Scientist: A lone tryptophan marks this site, near the end of a helix that leads into a loop. The target is the FAD assembly factor SdhE from Pseudomonadota, and the binder is a nanobody, with residues numbered sequentially along each chain.

The target sequence is MIKKMDAYRKKIIFRSNHRGIKEMDLILGNYAKNNVERMNDKELKMFDDLIDIPDPELFEWFSNRGTQDIPSKFKDLVNDILLKIVK

The starting nanobody is QVQLVESGGGLVQAGGSLRLSCAASGFTFGYPVMAWYRQAPGKEREWVAAIITYNDFTKYADSVKGRFTISRDNAKNTVYLQMNSLKPEDTAVYYCYVFSLGDYWGQGTQVTVSA

The predicted pose of the binder on its target:
Amino acid sequence: MIKKMDAYRKKIIFRSNHRGIKEMDLILGNYAKNNVERMNDKELKMFDDLIDIPDPELFEWFSNRGTQDIPSKFKDLVNDILLKIVK
Amino acid sequence: QVQLVESGGGLVQAGGSLRLSCAASGFTFGYPVMAWYRQAPGKEREWVAAIITYNDFTKYADSVKGRFTISRDNAKNTVYLQMNSLKPEDTAVYYCYVFSLGDYWGQGTQVTVSA
Repeated sequence: MIKKMDAYRKKIIFRSNHRGIKEMDLILGNYAKNNVERMNDKELKMFDDLIDIPDPELFEWFSNRGTQDIPSKFKDLVNDILLKIVK
Repeated sequence: QVQLVESGGGLVQAGGSLRLSCAASGFTFGYPVMAWYRQAPGKEREWVAAIITYNDFTKYADSVKGRFTISRDNAKNTVYLQMNSLKPEDTAVYYCYVFSLGDYWGQGTQVTVSA
């Protein structure tokens, strides 16, 4: 059980740092390194779902090029990622 | 070409109010986070308030909650900091900050609160 949770978190951190777009590497990779370890299972599943979204779509969200396209289930997480940029 | 121009600083007596403005121009992409920081003499720069521009979600440092309000005018590409119930410890240079695929800083505007 604990070993599977550790491997799952490590995979999420790895996927966050190995993206097709450099800016997504930096934003998601830094967030994952600093936050994934403390996430509960629900938060972790939500983050896992977020990082499955294609990088061109995520880039629109984090560059504010997309209007109101962010799905409601991700809005709180996207807000947290953005707020952690400013500390 | 990116510019952040702060204005609205000045000298005010304790208990008074000021409104800071920061006009943003030259950004090719949007700016999903706008914020204010401040730096008092002899202290480290500290975060004051932030706004997430796609939904206007705001967050404040504990020291300013209930007294300061961050807002923006999308039509003018301007972020504001309304500062009420000012205290001498609010004396600082206030910096506008924008995240737009990188960090961008204004030059700062002085706020001085006299007893």

Where does it sit?

Colleague: Every structure and binding effect here comes from computation, not measurement. Beside that tryptophan, W61, the target's S63 and N64 meet the nanobody's CDR1. A target helix carrying N79, L82, L83, I85 and V86 lies against all three CDRs and some framework, while CDR3 also reaches the target's E23 and I27. Each trial is compared with the parent, the best design so far.

Scientist: What does the first trial, G30P+P32L in CDR1, do?

Colleague: Computed binding stays about level, so the parent stays. Proline has no backbone NH to donate, and P30 merely rests on the target's S63 where glycine made a backbone hydrogen bond. L32 keeps the target's L82 and exchanges N64 for I27. The gains and losses may cancel.

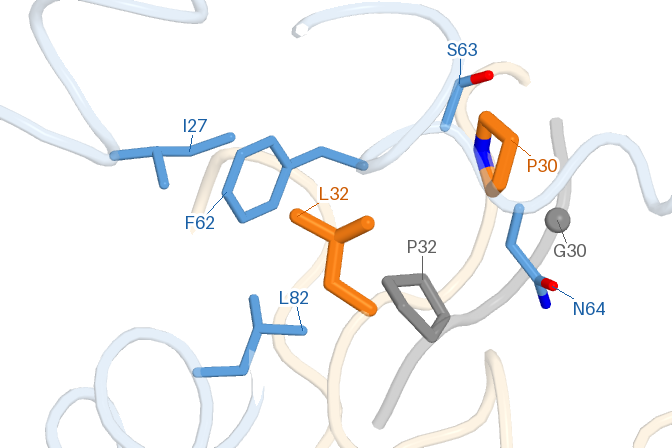
P32L and G30P near the target's I27, S63, N64 and L82, with old side chains gray, new ones orange and target residues blue. In every panel, a dashed line is a polar contact in that particular model; the text goes by what most predictions agree on, which may be fewer bonds.

Scientist: And Y54R, in CDR2?

Colleague: It is predicted to bind about as well, and isn't kept. Tyrosine hydrogen-bonds to the target's N79 and K75 backbone. Arginine instead donates to the backbone of E60, G66 and Q68, and both residues touch I70. Meanwhile the binder's G30 loses its bond to S63, so this looks like an even trade.

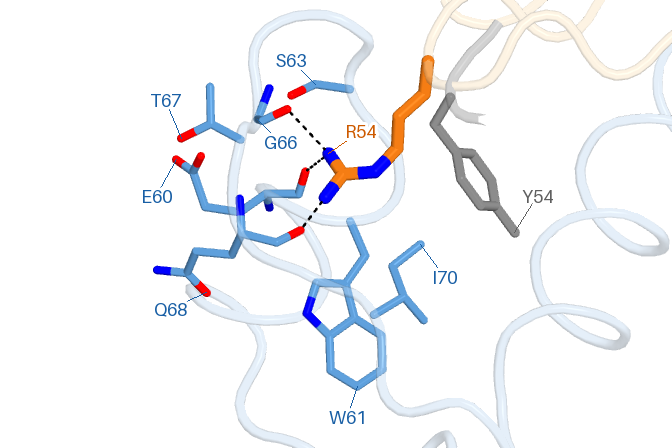
Y54R with the target's E60, G66, Q68 and I70.

Scientist: What about Y31F+F57N+Y97D, one replacement in each CDR?

Colleague: That is computed to be highly unfavorable, and no reliable pose emerges. In the parent, Y31 grazes the target's N64, F57 lies on L83 and Y97 on V86. Polar or charged groups probably suit those last two hydrophobic partners poorly, but I can't assign blame among the three.

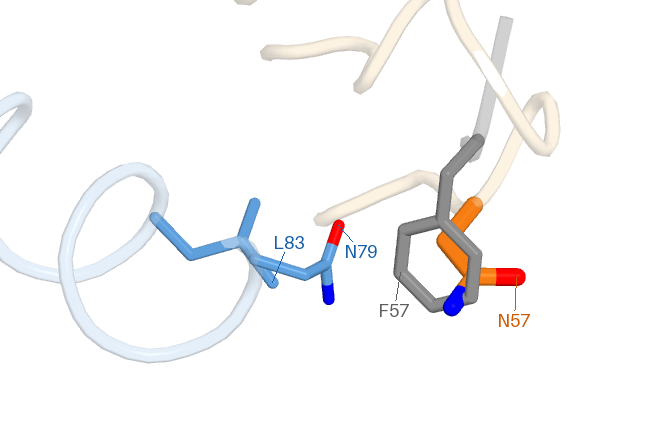
F57N with the target's N79 and L83.

Scientist: How does F57V+L101G fare, in CDR2 and CDR3?

Colleague: It is predicted to bind better and becomes the parent. Both side chains shrink: V57 only brushes the target's L83, and G101 gives up leucine's packing on E23, F59 and S63. The binder's F29 now reaches E23 and F62, and its T28 backbone bonds to R65. Less bulk may let CDR1 settle differently, though neither replacement is tested alone.

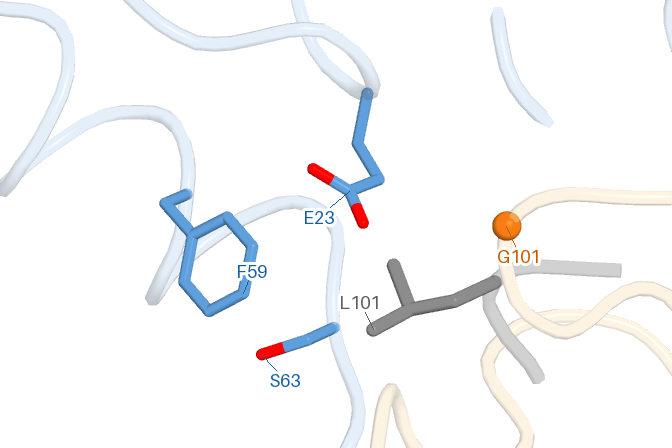
L101G with the target's E23, F59 and S63.

Scientist: Then F29L, in CDR1?

Colleague: Computed binding goes down. The phenylalanine spans the target's E23, F59, F62 and S63, whereas leucine holds only F59. A broad ring seems to cover this partly aromatic patch better than a branched chain does.

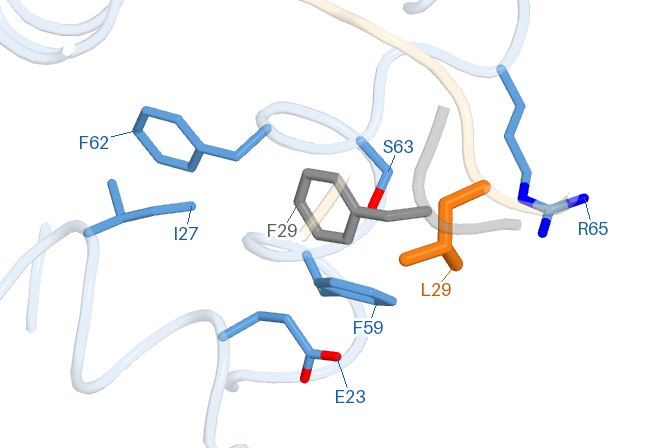
F29L with the target's E23, F59, F62 and S63.

Scientist: What happens with G101K?

Colleague: It is expected to hurt. Lysine forms a salt bridge with the target's E23, which glycine hardly reaches. However, the binder's F29 loses F62 and S63, and its V33 loses V86. The charge pair apparently doesn't repay the lost packing.

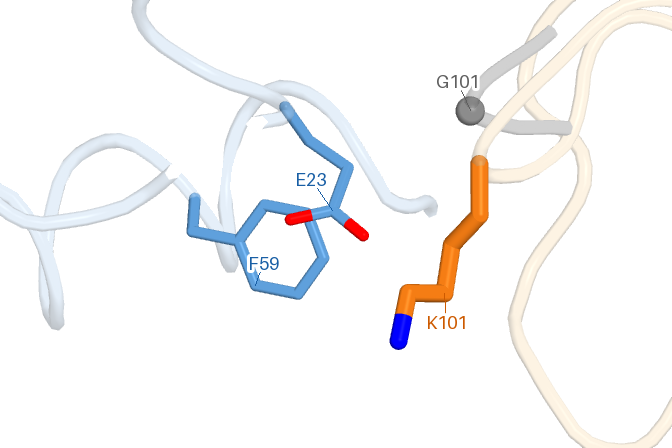
G101K with the target's E23 and F59.

Scientist: And G30L, back in CDR1?

Colleague: That is predicted to diminish binding. Like glycine, leucine only skims the target's N64, so its bulk buys no packing of its own. The binder's F29 also comes away from E23 and F62, which suggests the loop is displaced.

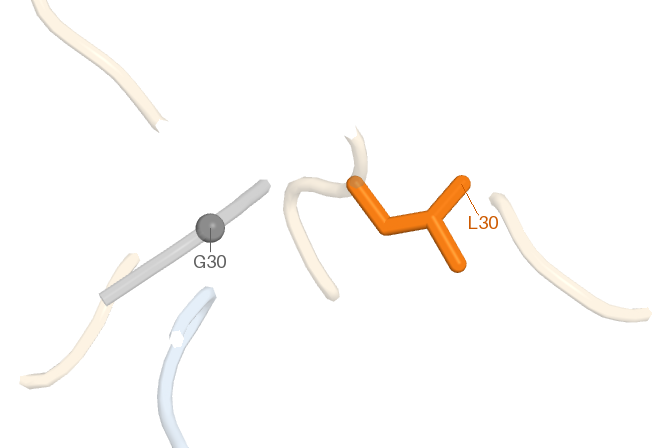
G30L, with the old binder laid onto the new pose and no target residue close enough to be drawn.

Scientist: What do you get for F29Y+Y31V+Y97F?

Colleague: Little change in computed binding, so the parent stands. Y29 keeps the target's F59 and hydrogen-bonds to E23, but lets go of F62 and S63. V31 loses the backbone bond to N64, while the binder's G30 regains one to S63. F97 covers V86 as tyrosine does, hinting that the hydroxyl is dispensable.

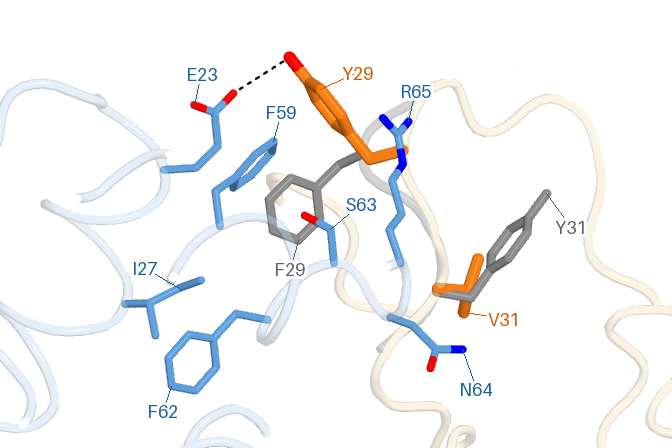
F29Y and Y31V with the target's E23, F59, F62, S63 and N64.

Scientist: And Y97T by itself, in CDR3?

Colleague: The design is predicted to bind worse, and its placement on the target becomes uncertain. With no dependable new contacts to read, I can only infer that threonine is too short to replace the ring against the target's V86.

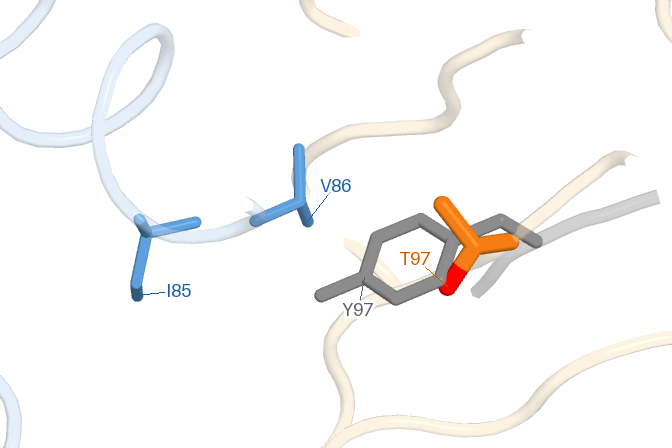
Y97T with the target's I85 and V86.

Scientist: What about I52V+Y97K+G101R?

Colleague: Computed binding goes down sharply, again without a trustworthy pose. The trial shortens I52, the CDR2 residue lying on the target's N79, L82 and L83, removes the ring from V86, and adds a charge near E23. Losing that ring fits the Y97T result, but the three effects can't be separated.

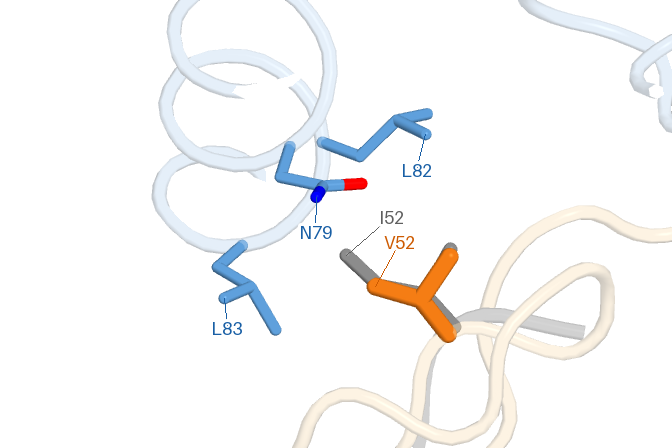
I52V with the target's N79, L82 and L83.

Scientist: How about G30D+Y54R+F99Y?

Colleague: The combination is computed to be favorable and becomes the parent. D30 hydrogen-bonds to the target's S63, which glycine wasn't doing. R54 trades tyrosine's N79 bond for bonds to the backbone of E60, W61 and Q68, and lies against W61 and I70. Backbone carbonyls are natural partners for arginine. Y99, in CDR3, keeps I27 and I85 and adds a bond to E23, although the binder's F29 loses E23 and F59. Y54R alone was neutral in an earlier parent, so the credit stays with the group.

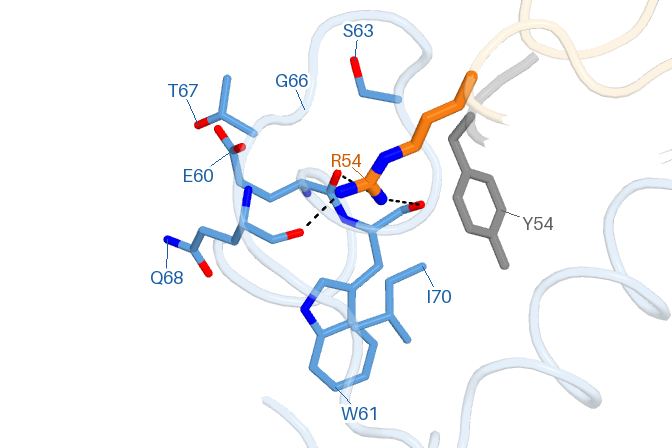
Y54R with the target's E60, W61, G66, Q68 and I70.

Scientist: What does V33M+I52L+K59S do, across CDR1 and CDR2?

Colleague: It is expected to hurt badly. V33 sits on the target's L82 and V86, but the longer methionine only glances off that helix. L52 and S59 keep their predecessors' partners, including L83. The binder's D30 and Y31 lose their bonds to S63 and N64, so a poorer fit on the helix may unseat CDR1.

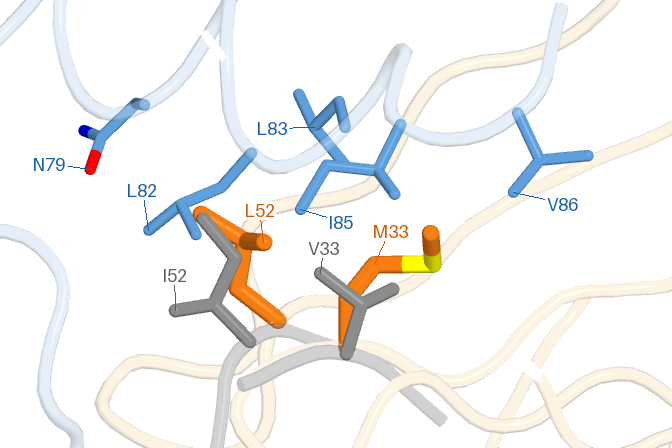
I52L and V33M with the target's N79, L82, L83, I85 and V86.

Scientist: And I52V+R54S, both in CDR2?

Colleague: This pair is predicted to bind far worse. V52 retains the target's L82 and L83 but loses N79. S54 barely reaches N64, giving up arginine's backbone bonds and its packing on W61 and I70. The CDR1 bonds to S63 and N64 go too. The larger contact loss is at 54, though either replacement could contribute.

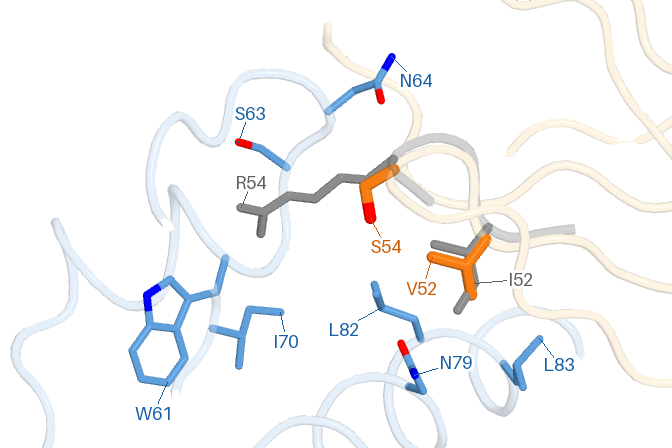
R54S and I52V with the target's W61, N64, I70, N79, L82 and L83.

Scientist: What about G101R alone?

Colleague: It is predicted to boost binding greatly, and is carried forward as the parent. Where glycine offered almost nothing, arginine makes a salt bridge with the target's E23 and lies along K22 and L26. The binder's D30 gains F59 and a bond to the N64 backbone, though it comes close to E23's like charge. Lysine made the salt bridge too and was expected to hurt, so the wider packing may be what counts. The parents differ, however, and arginine may also be easing the repulsion between D30 and E23.

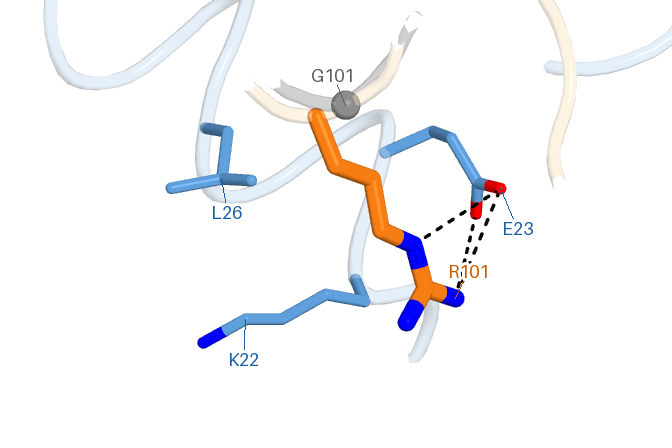
G101R with the target's K22, E23 and L26.

Scientist: And R54S without a second replacement?

Colleague: Computed binding goes down steeply. Serine touches the target's N64 but can't reach the backbone of W61 and Q68, or cover W61 and I70. The binder's D30 also loses its S63 bond. Since tyrosine and arginine performed alike earlier, this position seems to need a large side chain that can both pack and hydrogen-bond.

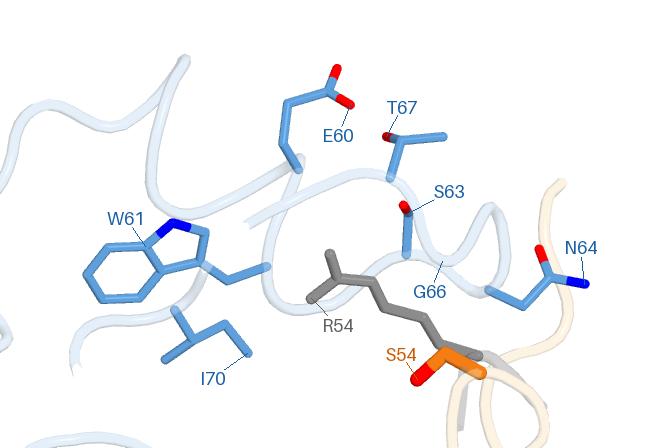
R54S with the target's W61, N64 and I70.

Scientist: What does V33I do?

Colleague: Its predicted effect is about neutral, and valine stays. Isoleucine exchanges the target's L82 for L83, I85 and V86. A slightly larger branched residue evidently fits the hydrophobic helix, but touching more residues brings no clear gain.

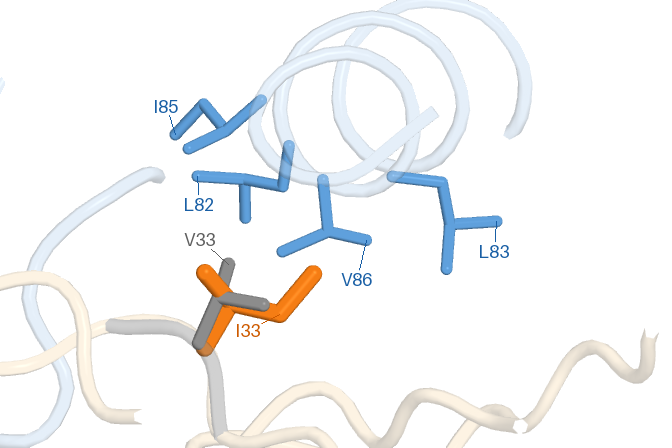
V33I with the target's L82, L83, I85 and V86.

Scientist: And T28S+Y97F, in CDR1 and CDR3?

Colleague: It is expected neither to help nor to hurt, so the parent is unchanged. T28 only grazes the target's R65, and serine makes no lasting contact. F97 again covers V86, supporting the idea that the ring matters more than the hydroxyl.

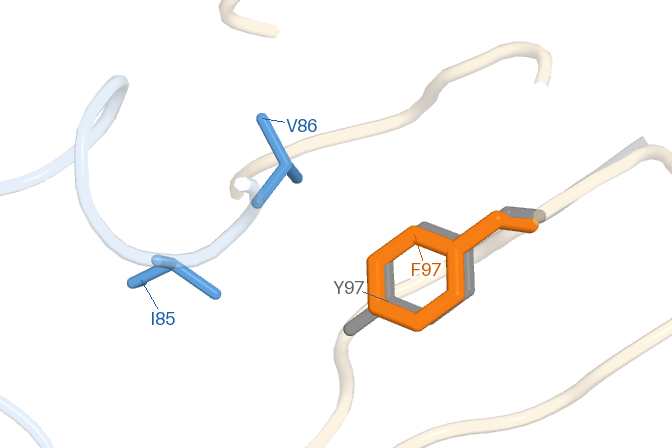
Y97F with the target's I85 and V86.

Scientist: How does Y31P+T53V+R101L fare?

Colleague: It is computed to be strongly unfavorable. P31 loses tyrosine's backbone bond and packing with the target's N64, while CDR2 position 53 hardly touches N64 either way. L101 contacts E23 and F59 but gives up the salt bridge, K22 and L26. The binder's D30 loses its S63 bond as well. Removing arginine is a likely cause, but proline may share the blame.

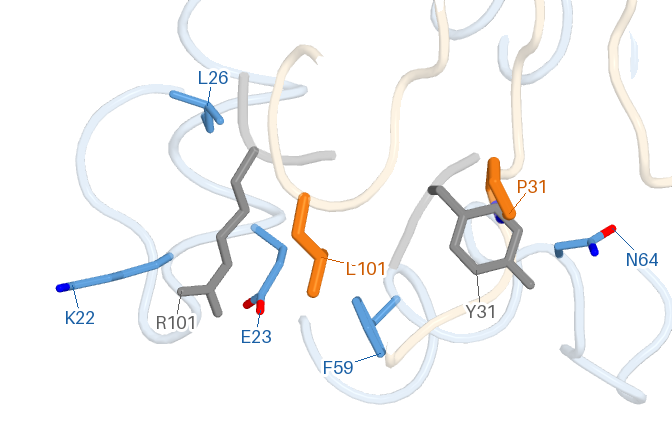
R101L and Y31P with the target's K22, E23, L26, F59 and N64.

Scientist: And V57L+Y99F?

Colleague: That is predicted to diminish binding, and isn't kept. L57 presses on the target's N79, which valine only brushes, and F99 touches I27 and I85 just as tyrosine does. These contacts don't explain the drop.

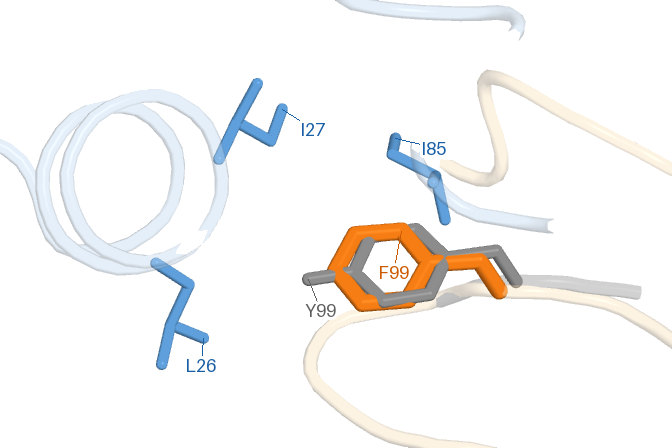
Y99F with the target's L26, I27 and I85.

Scientist: Which design comes out best overall?

Colleague: The one carrying G30D+Y54R+F57V+F99Y+L101R relative to the start. It is predicted to bind far better than the starting nanobody, with a confidently modelled interface.

Its sequence is QVQLVESGGGLVQAGGSLRLSCAASGFTFDYPVMAWYRQAPGKEREWVAAIITRNDVTKYADSVKGRFTISRDNAKNTVYLQMNSLKPEDTAVYYCYVYSRGDYWGQGTQVTVSA

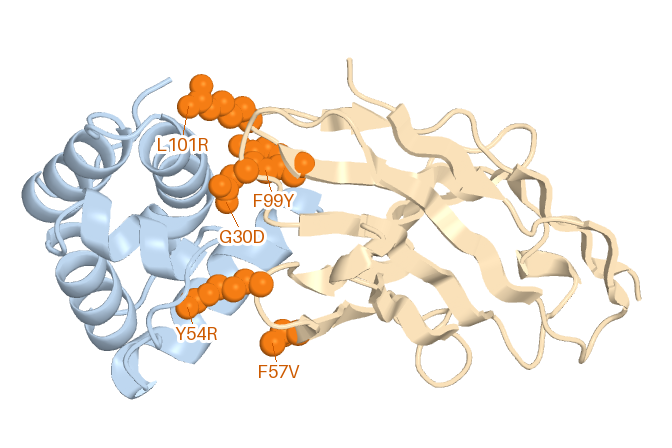
The whole final complex, with the target pale blue, the binder pale orange and side chains that differ from the start as orange spheres.

Scientist: So what does this target want from a binder?

Colleague: The predictions favor hydrophobic cover for the target's L82, L83, I85 and V86. On the binder, that means valine or isoleucine at 33, an aromatic ring at 97, and the retained I52 and Y99, the latter also touching I27.

They also favor long side chains with polar ends on either flank. Binder position 54 needs to reach the target's I70 and hydrogen-bond nearby, as arginine does with the backbone of W61 and Q68. At 101, arginine pairs with E23 while packing on K22 and L26. Between them, the binder's D30 and Y31 hold the target's S63 and N64, and losing that hold repeatedly accompanies large drops in computed binding.

The predictions argue against serine at 54, leucine at 29 or 30, and non-aromatic residues at 97. They also warn against gaining a salt bridge at the expense of neighboring packing, as with lysine at 101.